The target was a peptidase C14 caspase domain-containing protein from Cyanophyceae.

Target sequence: MAKIALLIGVSEYLPEFPALPSAVKDVEAMKEVLGNSEMGGFDEITVLKNSNRQQIEEAIYDLFADRDKDDVLLFYFSGHGVKSREGHLFLATPKTRKGQRGIVTPTAVAASVLQGQMNDSFSQRLVVILDCCYSGSFTKGMTAKGDENIDIQAELGGKGTAILMSSSAVQSSFESEGS

Starting binder: MTEEERRRRARYSVAVQDGDRRASFTVDVLRERDRQVPIVEVLYTVREEARRQLYGEGGEGDFPLDNVLPPRR

All structures and changes in binding described here came from computation, not experiment.

## Mutant 1: I39V and L65M

I39V with L65M was expected to reduce affinity. In the binder's second helix, Ile39 had packed against target Asp26, Met30 and Tyr76; the shorter valine reached Met30 and Val33. Binder loop residue Leu65 had rested on target Ile163, whereas methionine only grazed Val127. The pose shifted, and poorer hydrophobic packing at either position may have been responsible.

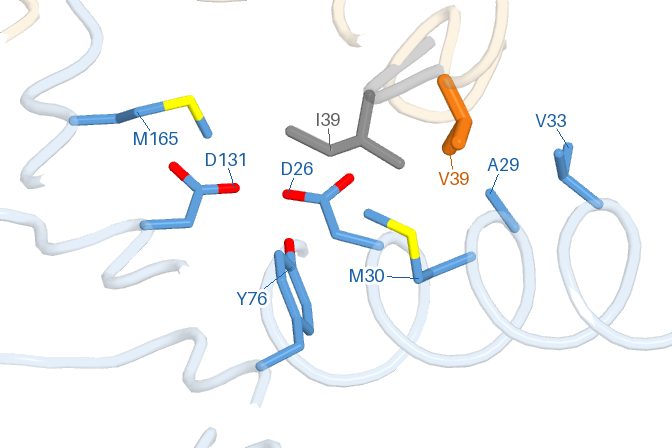
I39V near target Asp26, Met30, Val33 and Tyr76, with the old side chain gray, the new one orange and target residues blue. Dashes in these pictures mark polar contacts in a single prediction; a bond that most other predictions lack is treated as absent in the text.

## Mutant 2: Y12M

Y12M lowered the expected affinity. Tyr12, on the binder's first strand, had lain against target Ser167; methionine met Leu164, Met165 and Ser166 instead. The strand slid, trading backbone hydrogen bonds to target Leu164 and Ser166 for ones to Met165 and Ser167. A flexible chain apparently substituted poorly for the ring.

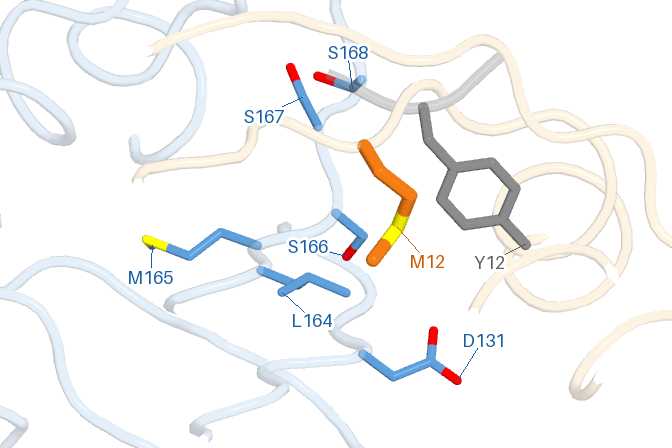
Y12M with target Leu164, Met165, Ser166 and Ser167.

## Mutant 3: Y12F and V14L

Together, Y12F and V14L were expected to reduce affinity sharply. Binder position 12 moved from target Ser167 to Met165, and its strand neighbor at 14 from Met165 to Ile163. The backbone hydrogen bonds to target Leu164 and Ser166 were lost. Either the missing hydroxyl or the bulkier leucine could have unsettled the strand.

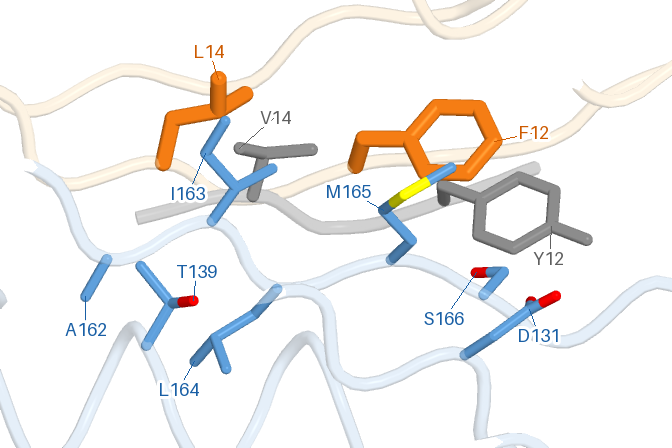
Y12F and V14L with target Ile163, Leu164, Met165 and Ser166.

## Mutant 4: R31H

R31H left the expected affinity about the same. Arg31, in a binder loop, had only brushed target Gln171, and histidine made no lasting contact, so there was probably little to lose.

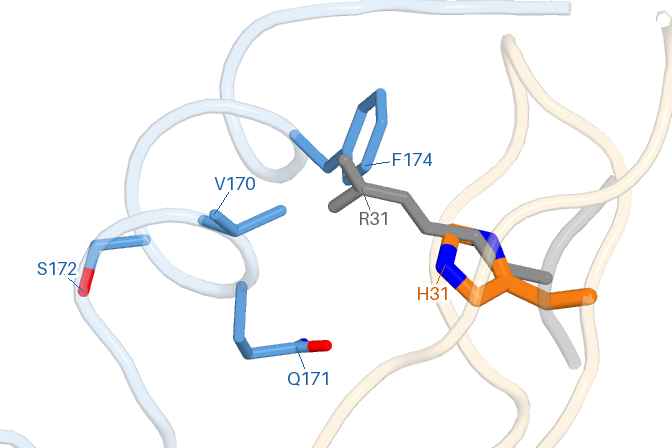
R31H near target Val170, Gln171 and Phe174.

## Mutant 5: A15W and Q17T

No clear change in affinity was expected from A15W with Q17T. On the binder's first strand, Ala15 had touched target Ile152; tryptophan spread over Ile150, Ile163 and Met165. Threonine hydrogen-bonded to the target backbone at Lys159 and Thr161, where Gln17 had packed on Gln153. Both positions' backbone bonds moved by one target residue, and binder Tyr12 gained a hydrogen bond to target Asp131. Gains and losses seemed to cancel.

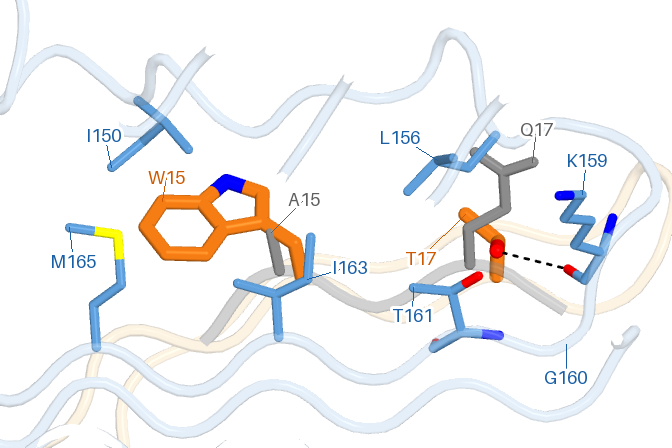
A15W and Q17T with target Ile150, Lys159, Thr161, Ile163 and Met165, the old binder laid onto the new pose.

## Mutant 6: R7Y and Y12S

A large drop in affinity was expected for R7Y with Y12S. Arg7, in the binder's first helix, had skimmed target Glu175 and Ser176, and tyrosine found no steady partner. At binder position 12, serine touched target Met165 instead of Ser167, and the strand's backbone pairing slipped. Losing the large ring was the likelier cause, though the pair did not isolate it.

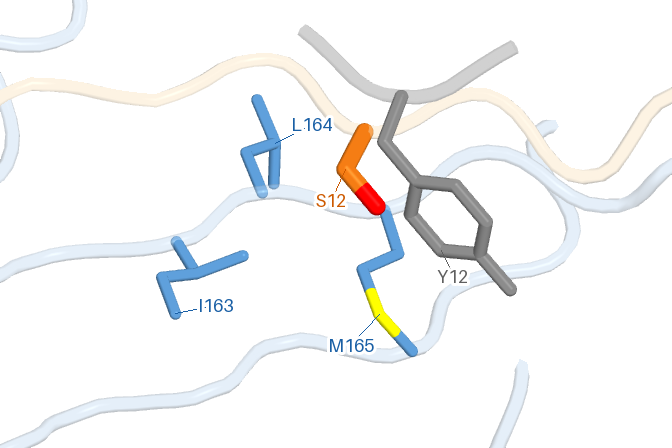
Y12S with target Ile163, Leu164 and Met165, the old binder laid onto the new pose.

## Mutant 7: R7M

R7M was expected to leave affinity essentially unchanged. Methionine gave up the faint contacts of binder Arg7 with target Glu175 and Ser176. This suggested that the arginine was dispensable and pointed further toward Y12S in the previous mutant.

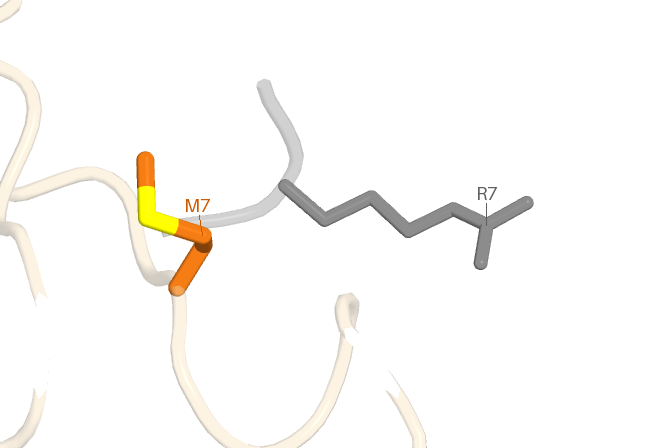
R7M, the old binder laid onto the new pose, with no target residue close enough to draw.

## Mutant 8: P38E

P38E was expected to enhance affinity, and the mutant became the incumbent. Neither proline nor glutamate at this position in the binder's second helix touched the target steadily, so the effect was presumably indirect. Proline lacks a backbone NH and restricts helix geometry, and its removal may have let the helix settle differently. In the shifted pose, binder Arg35 formed a salt bridge with target Asp26, and binder Gln36 packed against target Ala29 and Glu32. Some hydrophobic contacts, including those to target Tyr76 and Ile129, were lost.

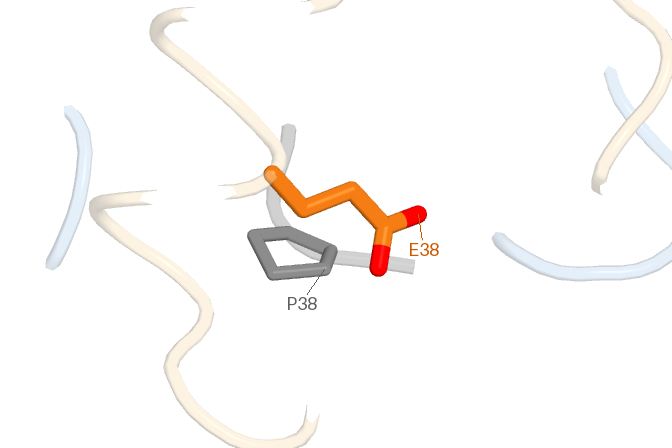
P38E, with no target residue close enough to draw.

## Mutant 9: A10R and E57P

Adding A10R and E57P to the incumbent made little difference to the expected affinity. On the binder's first strand, Ala10 had grazed target Ala169; arginine made similarly light contact with Asp131, Ser166 and Ser168. Binder loop position 57 had no steady contact either way. The strand changed backbone partners without evident benefit.

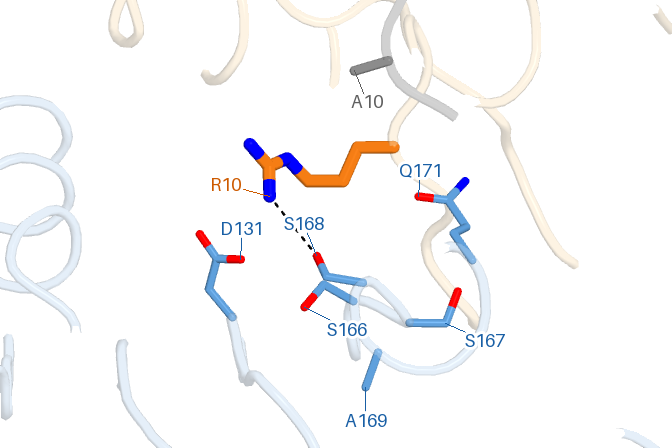
A10R near target Asp131, Ser166, Ser168 and Ala169.

## Mutant 10: R33P

With R33P, the expected affinity held steady. This binder loop position had no lasting target contact before or after, and the loop apparently accommodated proline's rigidity.

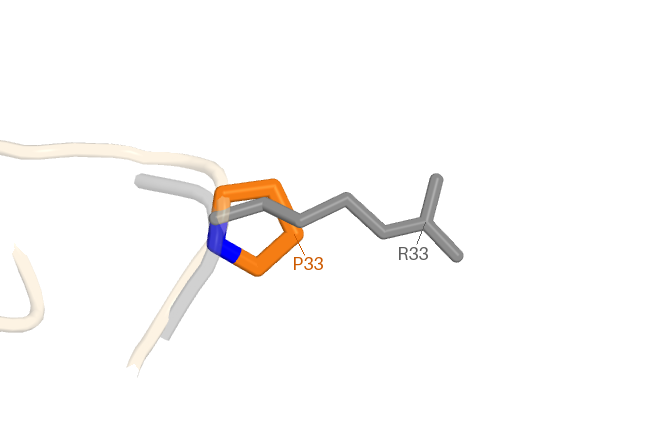
R33P, with no target residue close enough to draw.

## Mutant 11: R11K and L69Y

The combination of R11K and L69Y was expected to reduce affinity. Binder strand residue 11 kept its charge and stayed in light contact around target Ser166 and Ser167, while loop residue 69 still packed on target Met39. The pose moved, however, and binder Tyr12, Ile39 and Val40 lost packing on target Met165, Asp26 and Met39, respectively. The contacts did not reveal which replacement was responsible.

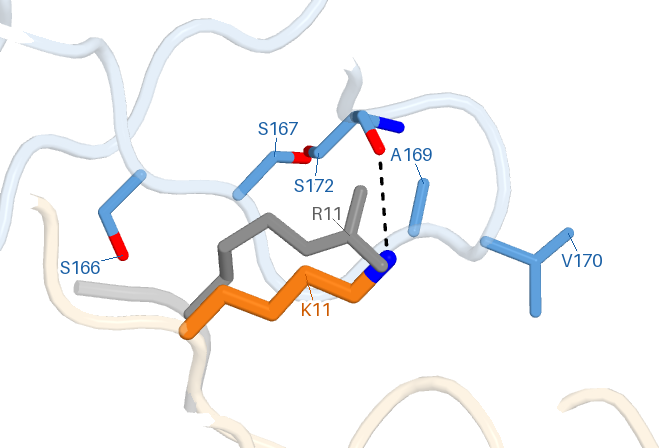
R11K near target Ser166, Ser167 and Ala169, the old binder laid onto the new pose.

## Mutant 12: L43V

L43V was expected to have little effect on affinity. Leu43, in the binder's second helix, had packed on target Met30, which the shorter valine no longer reached. The first strand also switched partners. The leucine's contact was either minor or offset by that rearrangement.

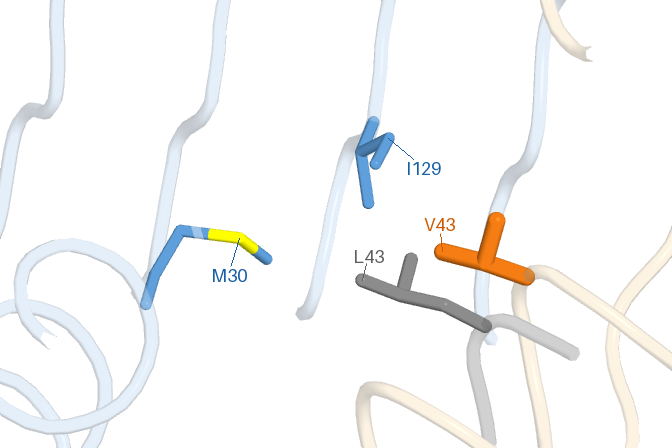
L43V near target Met30 and Ile129.

## Mutant 13: D18E

Expected affinity was much the same after D18E. The longer acid on the binder's first strand preserved the hydrogen bond to target Thr161, which may have been why it was tolerated, although binder Phe63 and Pro64 lost their packing there.

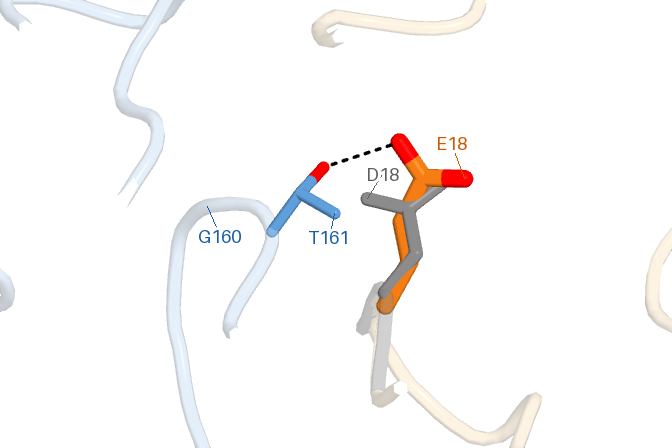
D18E with target Gly160 and Thr161.

## Mutant 14: A15I and F63L

A15I with F63L was expected to be roughly neutral for affinity. Binder Ala15 had packed on target Ile152 and bonded to the Leu164 backbone; isoleucine only brushed Ala162 and Leu164. In the binder's loop, leucine lost the contact of Phe63 with target Thr161. The contacts did not explain why these losses cost so little.

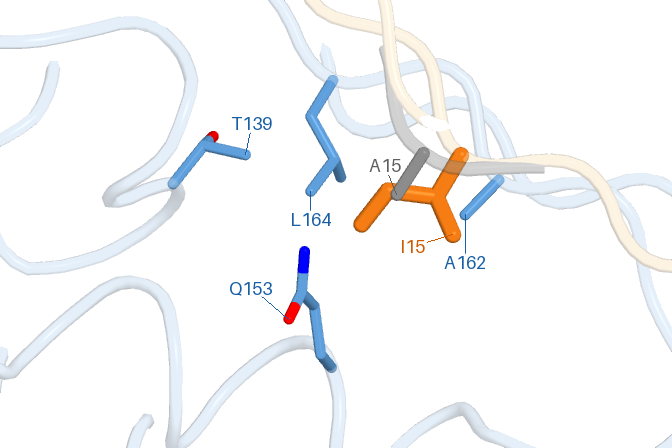
A15I near target Gln153, Ala162 and Leu164, the old binder laid onto the new pose.

## Mutant 15: A10R and D66S

A10R with D66S was expected to enhance affinity, and both replacements joined P38E in the incumbent. Binder Arg10 lightly touched target Asp131 and Gln171, where alanine had grazed Ala169. Loop position 66 made no steady contact as aspartate or serine. The strand shifted, bringing binder Tyr12 onto target Leu164 and Ser166 and pairing binder Ser13 with the target's Met165 backbone.

A10R had been neutral alongside E57P, so D66S may have mattered, perhaps by altering the loop's shape or charge, but neither was tried alone. Similar strand shifts had occurred without any gain.

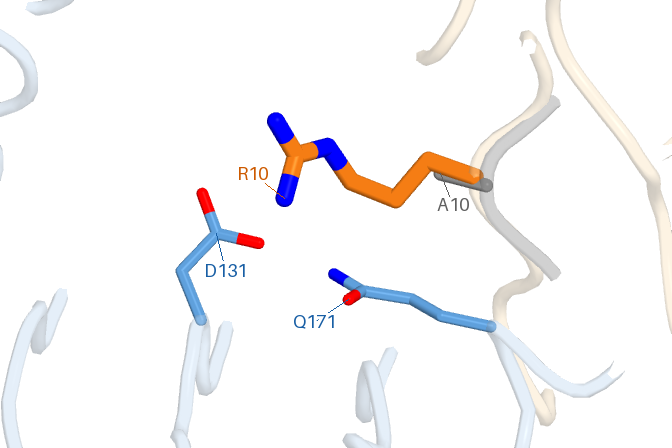
A10R near target Asp131 and Gln171, the old binder laid onto the new pose.

## Mutant 16: Q36S

For Q36S, the expectation was reduced affinity. Gln36, in the binder's second helix, had lain across target Ala29, Glu32 and Val33. Serine offered only a hydrogen bond to Glu32, and binder Tyr12 also lost contact with target Leu164. The polar bond apparently could not make up for glutamine's reach.

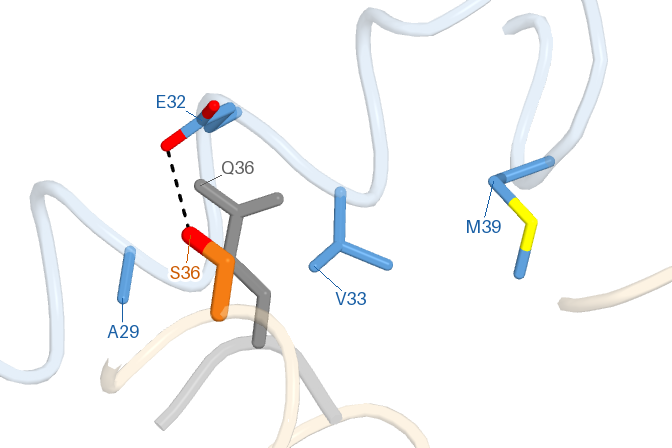
Q36S with target Ala29, Glu32 and Val33.

## The final design

Mutant 15, carrying A10R, P38E and D66S, was the best overall. It was expected to bind far more strongly than the starting design, and its interface was predicted with confidence.

Final binder: MTEEERRRRRRYSVAVQDGDRRASFTVDVLRERDRQVEIVEVLYTVREEARRQLYGEGGEGDFPLSNVLPPRR

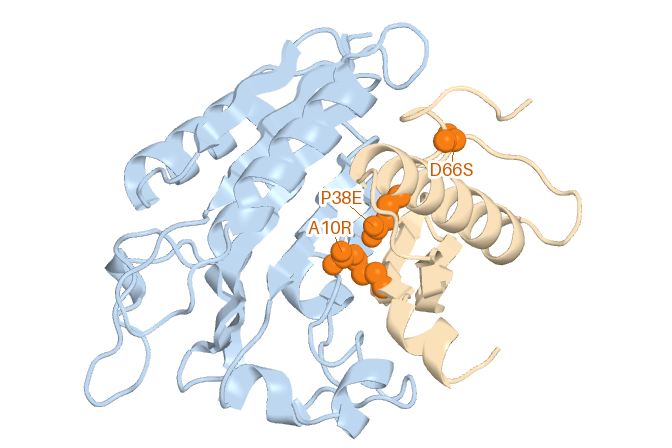
The final complex, with the target pale blue, the binder pale orange and the side chains that differ from the start as orange spheres.

## What the target wanted

The predictions favored a binder strand paired with the target backbone from Gly160 to Met165, through binder Ser13, Ala15 and Gln17. Tyrosine was preferred at binder position 12, where it finally packed on target Leu164 and Ser166 and hydrogen-bonded to Asp131. Every mutant that replaced it lost predicted affinity, whereas positions 15, 17 and 18 tolerated the changes tried.

Against the target helix spanning Asp26 to Val33, the favored binder offered a positive Arg35, bridging to target Asp26 and Asp131, a long Gln36 and a hydrophobic Ile39. Glutamate was preferred to proline at binder position 38. The binder's last loop supplied nonpolar Pro64, Leu65, Val68 and Leu69 to a target surface including Met39, Phe42, Leu74, Val127 and Ala162. Binder Asp20 and Asp62 paired with target Lys159 and Arg125, though neither was varied.

The predictions argued against replacing binder Tyr12, shortening Gln36, or making the paired changes I39V with L65M and R11K with L69Y. Both gains came from replacements with little or no direct target contact, suggesting that residues which position the binder also deserved attention.